Student: What surface does this 78-residue minibinder cover on its target, a DNA primase/polymerase bifunctional N-terminal domain-containing protein from Actinomycetes?

The target sequence is: MTAVARGSRSRCLAGDHRVALRALRAAAENYAARGWPVLPGPVCDGLTTWDPVSFELLGGRESSASRSEATVDRRVVSEWWAVHRQAILAPVGEHFDVVRAPTHLGWRALAAFDGGRPLGPMALSPHGAFFFVEPGTCGEHELASGVEVFSPGDLVVLPPSRVVGGVVWWRISPVDREALGDGAGIVGKLAELSAGSA

The starting binder is: QRNYKYATAKEVSDMLDLQAEGNGLTPEQAEIVKEGFDVYADTKSTKELREFLASKGMTEQQVNDISYFIVKLYKEVN

Tutor: It covers a target helix bearing T103, H104, W107 and R108, the strand residue W169, and loops around P126 and R162. Binder helix 1 lies against the two tryptophans, while helix 4 mostly meets the loops. All the structures and outcomes we discuss are computed predictions, judged at the interface, rather than measurements.

Student: The binder's loop residue Y6 makes a backbone hydrogen bond to target R108. What does Y6->F do?

Tutor: This mutant ranks higher and becomes the reference, the design on which further edits are made. F6 keeps that bond and also rests against target S197, so a less polar side chain probably settles better there.

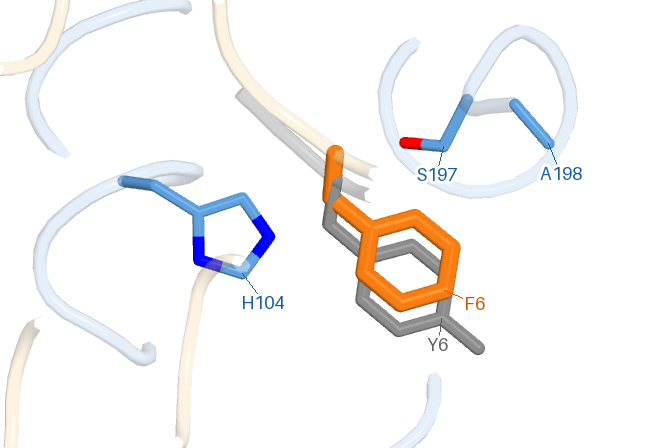
Y6->F near target H104, S197 and A198, with the old side chain gray, the new one orange and target residues blue. Throughout, dashed lines are the polar contacts of just the one model drawn; only those that persist from model to model count as bonds in the text.

Student: Binder G22 in helix 1 grazes target V167 and W169, and F69 in helix 4 touches target T103 and P126. What about G22->N with F69->V?

Tutor: That is a large predicted loss, with no reliable placement of the binder. Asparagine may crowd the space glycine leaves, or valine may be too short, but the effects cannot be separated.

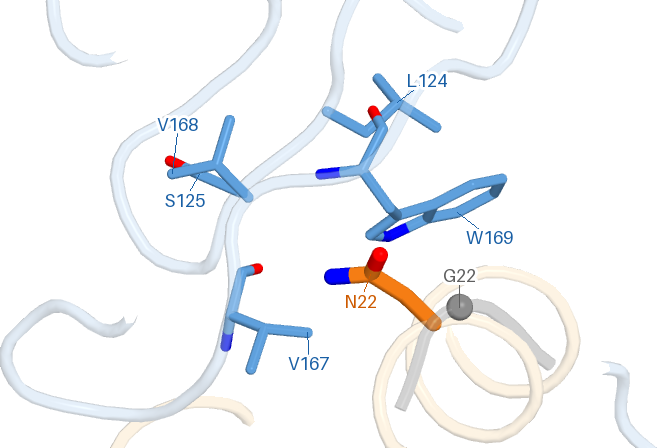
G22->N overlaid on the earlier pose, near target L124, V167 and W169.

Student: In helix 1, E11 touches target W107 and forms a salt bridge with R108, E21 has no lasting contact, and N23 hydrogen-bonds to the target's V167 backbone. How do E11->D, E21->R and N23->L fare?

Tutor: They rank far lower. D11 loses the bridge, L23 trades its bond for contact with target G166, and binder F6 loses its backbone bond. Aspartate may be too short to reach R108, though the other edits could share the blame.

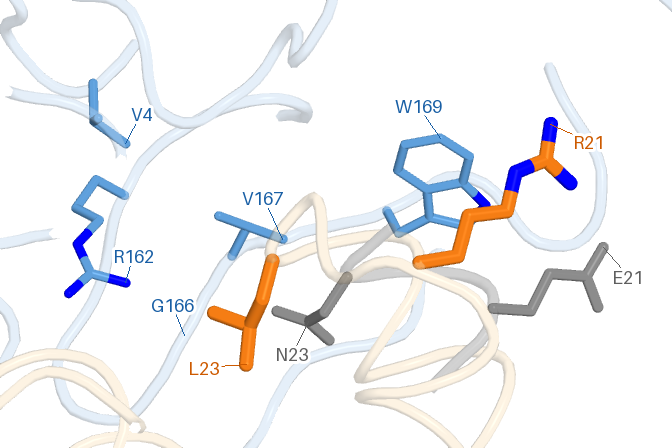
N23->L and E21->R, with target R162, G166, V167 and W169.

Student: Binder L18 in helix 1 lies against target W107 and W169, while V77 in helix 4 just brushes target H104. What happens with L18->E and V77->I?

Tutor: The pair is predicted to strengthen binding, and both enter the reference. E18 still touches W107 and forms a salt bridge with target R171, I77 sits against H104, and binder Q19 now meets W169. The charge pairing and the larger hydrophobic side chain may each help.

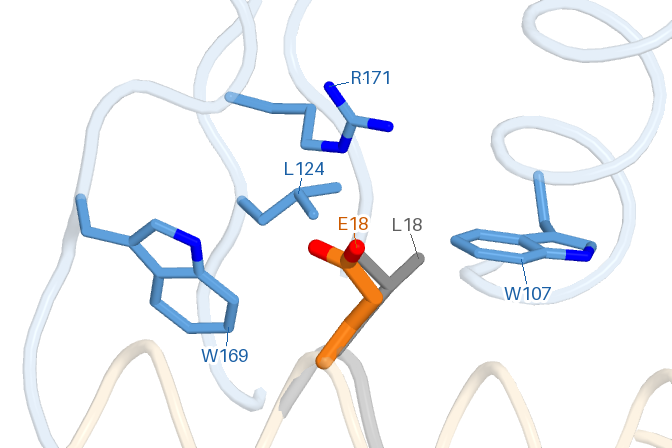
L18->E among target W107, L124, W169 and R171.

Student: In helix 1, D14 touches target W107 and Q19 touches W169; in helix 4, F69 meets T103 and P126. What of D14->E, Q19->Y and F69->Y?

Tutor: This mutant is superior by the score and becomes the reference. E14 hydrogen-bonds to W107, Y19 lies on W169 and bonds to the target's G165 backbone, and Y69 keeps only P126. Binder E18 also gains packing and a hydrogen bond with W169. Longer reach and an added ring plausibly suit the tryptophans, but no single edit can claim the gain.

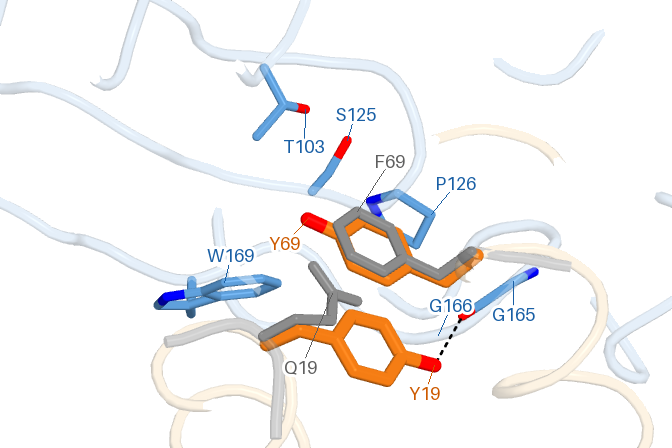
Q19->Y and F69->Y, with target T103, P126, G165 and W169.

Student: Suppose E14->L replaces that partner of target W107, and G22->D changes the glycine beside target V167 and W169?

Tutor: By the model, the mutant is far less likely to bind, and it has no dependable pose. Leucine cannot make glutamate's hydrogen bond, and aspartate may push a charge into a tight spot; either could be responsible.

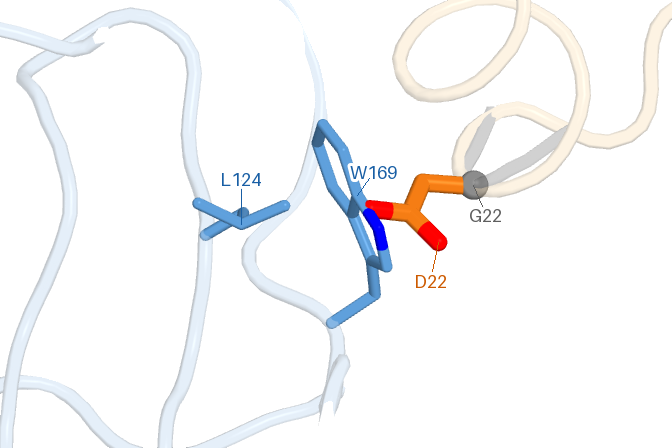
G22->D overlaid on the earlier pose, near target L124 and W169.

Student: Binder I77 rests against target H104. How does I77->N do alone?

Tutor: It ranks lower, so isoleucine stays. N77 still touches H104, which suggests that a hydrophobic side chain suits this contact better than a polar amide.

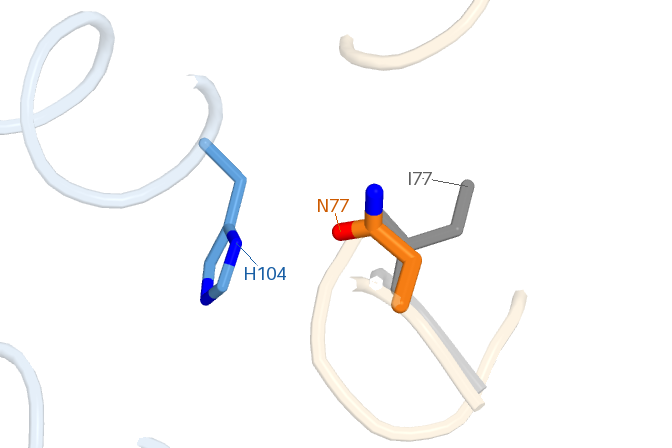
I77->N beside target H104.

Student: Binder E11 lies against target R108 and pairs with its charge. What follows from E11->Y?

Tutor: A large predicted loss follows, and the binder cannot be placed with confidence. Tyrosine removes the charge and adds bulk. Together with the aspartate mutant, this suggests that R108 favors an acid of glutamate's length.

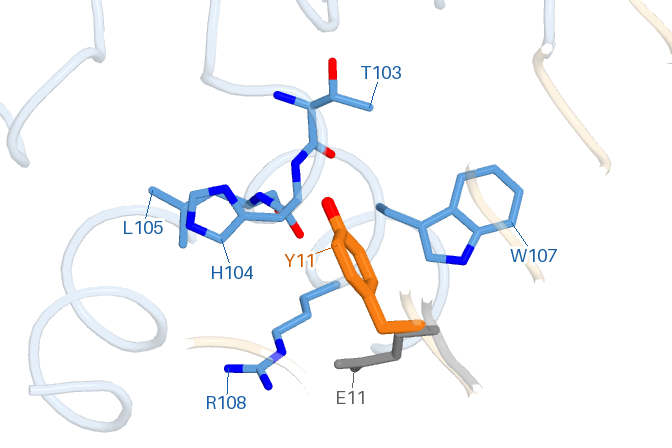
E11->Y overlaid on the earlier pose, near target H104, W107 and R108.

Student: Binder Y19 contacts target G165 and W169. In helix 4, D65 bridges to target R162 and touches G165, and E76 touches target P102. What about Y19->F, D65->H and E76->V?

Tutor: The mutant is far inferior by the score, and its pose is uncertain. Histidine might fit poorly beside R162, but without trustworthy contacts the cause stays open.

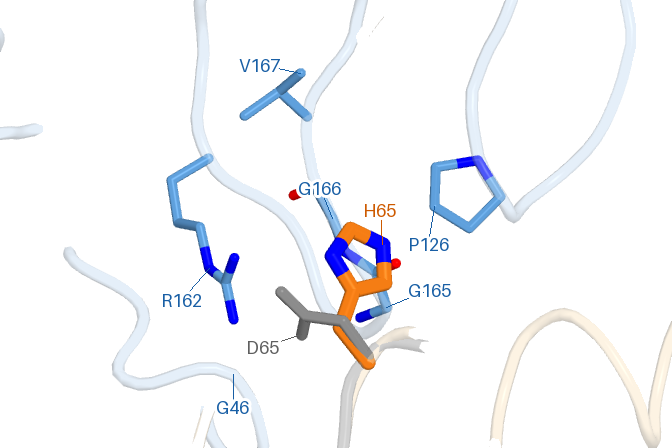
D65->H overlaid on the earlier pose, near target R162, G165 and G166.

Student: The binder's loop residue A7 skims target R108, and N23 bonds to the target's V167 backbone. How do A7->N and N23->D compare with the reference?

Tutor: They rank far lower, with no convincing complex. Aspartate lacks asparagine's hydrogen-bond donor, which could break the link to V167, although crowding at binder position 7 is also possible.

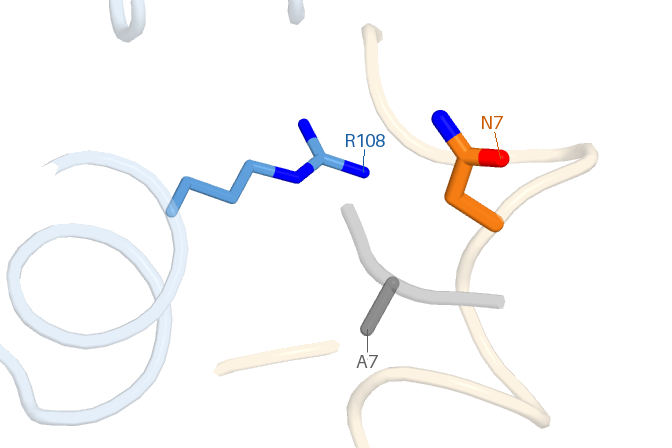
A7->N overlaid on the earlier pose, beside target R108.

Student: Binder Y19 meets target G165 and W169, and I77 meets target H104. What if Y19->M accompanies I77->N?

Tutor: That is predicted to weaken binding greatly. M19 keeps W169 but loses the G165 bond, and N77 hardly reaches H104. Nearby contacts rearrange, and binder E14 loses its bond to target W107. Since I77->N alone costs less, losing the ring at 19 probably adds harm.

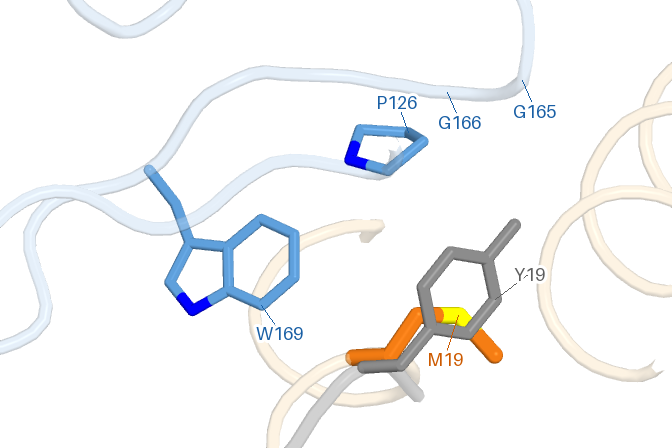
Y19->M near target G165, G166 and W169.

Student: And D65->N alone, where the binder's aspartate pairs with target R162 and touches G165?

Tutor: It ranks about level, so the reference stands. N65 touches target G165 and G166, while the salt bridge and binder Q61's contact with R162 disappear. That bridge therefore seems dispensable.

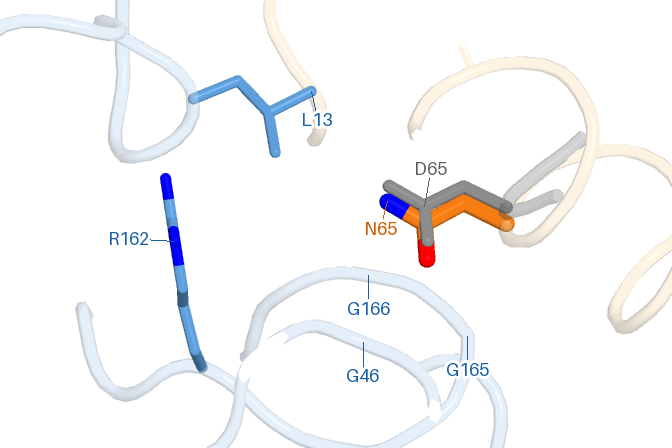
D65->N near target R162, G165 and G166.

Student: In helix 4, Q61 touches target R162 and Y69 touches target P126. What do Q61->E and Y69->I bring?

Tutor: There is no clear predicted change, and neither is kept. E61 makes a salt bridge with R162 and I69 retains P126, but binder K72 loses target H127. Charge pairing with R162 again seems to matter little, unless opposing effects cancel.

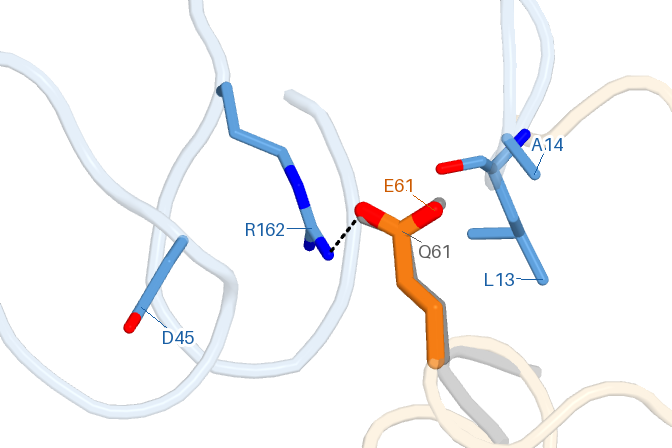
Q61->E near target D45 and R162.

Student: Binder F6 touches target S197 and bonds to R108, while Y19 bonds to target G165 and lies on W169. What about F6->M with Y19->F?

Tutor: The mutant is about as likely to bind, by the model, and the reference is unchanged. Both hydrogen bonds go, but M6 still meets S197 and F19 still meets W169. Packing may count for more than those bonds.

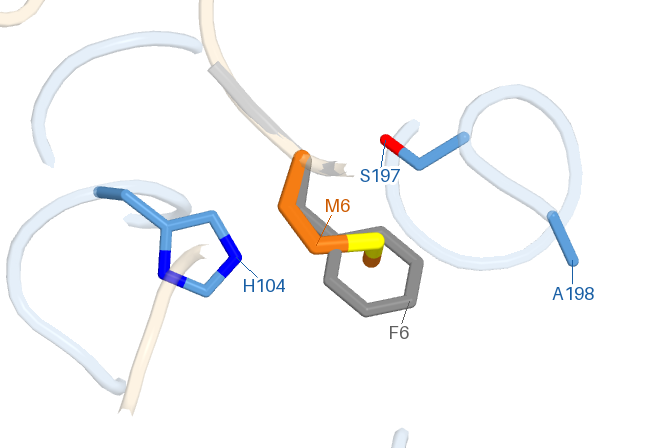
F6->M near target H104, S197 and A198.

Student: V39 in binder helix 2 has no regular target contact, Y69 touches target P126, and K72 touches both P126 and H127. How do V39->R, Y69->F and K72->N fare?

Tutor: They are roughly equal to the reference by the score and are not carried forward. R39 makes no lasting contact, F69 keeps P126, and N72 loses the lysine's contacts. Apparently neither that lysine nor the hydroxyl at 69 is essential.

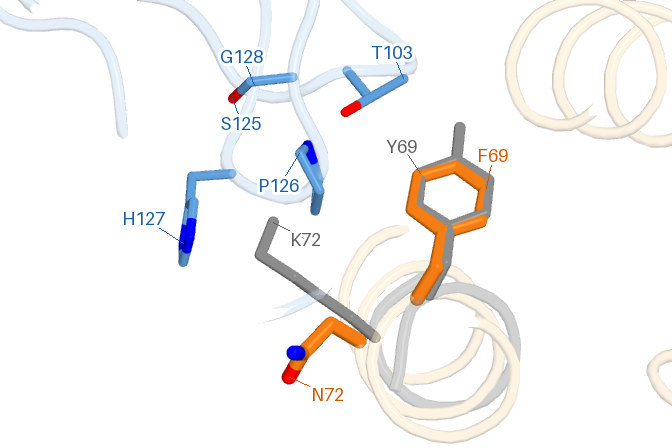
Y69->F and K72->N, with target T103, P126 and H127.

Student: Binder E11 pairs with target R108, E14 bonds to W107, and G22 grazes V167 and W169. What happens with E11->A, E14->L and G22->I?

Tutor: The mutant ranks far lower. I22 reaches W169, but the binder shifts, and A11 and L14 lose touch with the target. Binder F6 loses its R108 bond, and M15 leaves target T103 and H104. Lost polar anchors and added bulk at 22 may both displace helix 1.

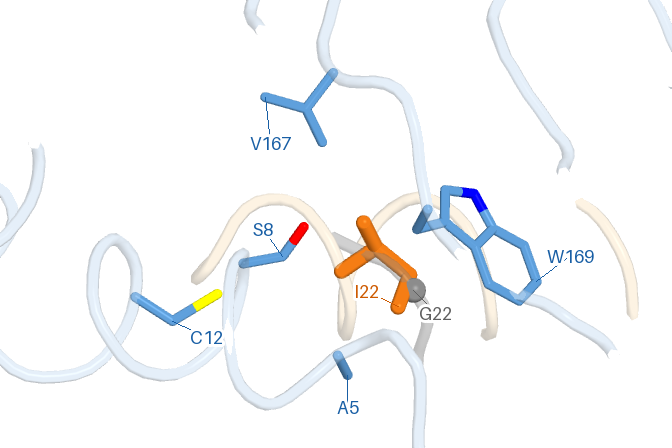
G22->I near target V167 and W169.

Student: Which design is best overall?

Tutor: The reference carrying Y6->F, D14->E, L18->E, Q19->Y, F69->Y and V77->I, which ranks far above the start and has a confidently predicted interface.

Its sequence is: QRNYKFATAKEVSEMLDEYAEGNGLTPEQAEIVKEGFDVYADTKSTKELREFLASKGMTEQQVNDISYYIVKLYKEIN

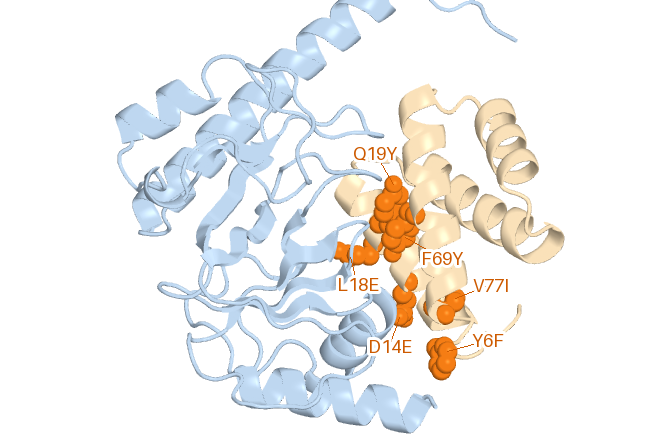
The whole final complex, with the target pale blue, the binder pale orange and side chains that differ from the start as orange spheres.

Student: So what does this target want from a binder?

Tutor: The predictions favor glutamates along helix 1: E11 for target R108, E14 for W107, and E18 for R171 and W169. They also favor a ring at binder position 19, glycine at 22 and asparagine at 23, though among all these only position 11 is tested alone. Hydrophobic side chains suit position 6, against target S197, and position 77, against H104.

Binder M15 covers the target helix, and N64 and Y68 meet its loops, but their preferences are untested. Positions 61, 65, 69 and 72 tolerate some changes. The predictions argue against replacing E11 or putting asparagine at 77, and, less certainly, against enlarging G22 or removing the hydrogen-bonding groups of E14 and N23.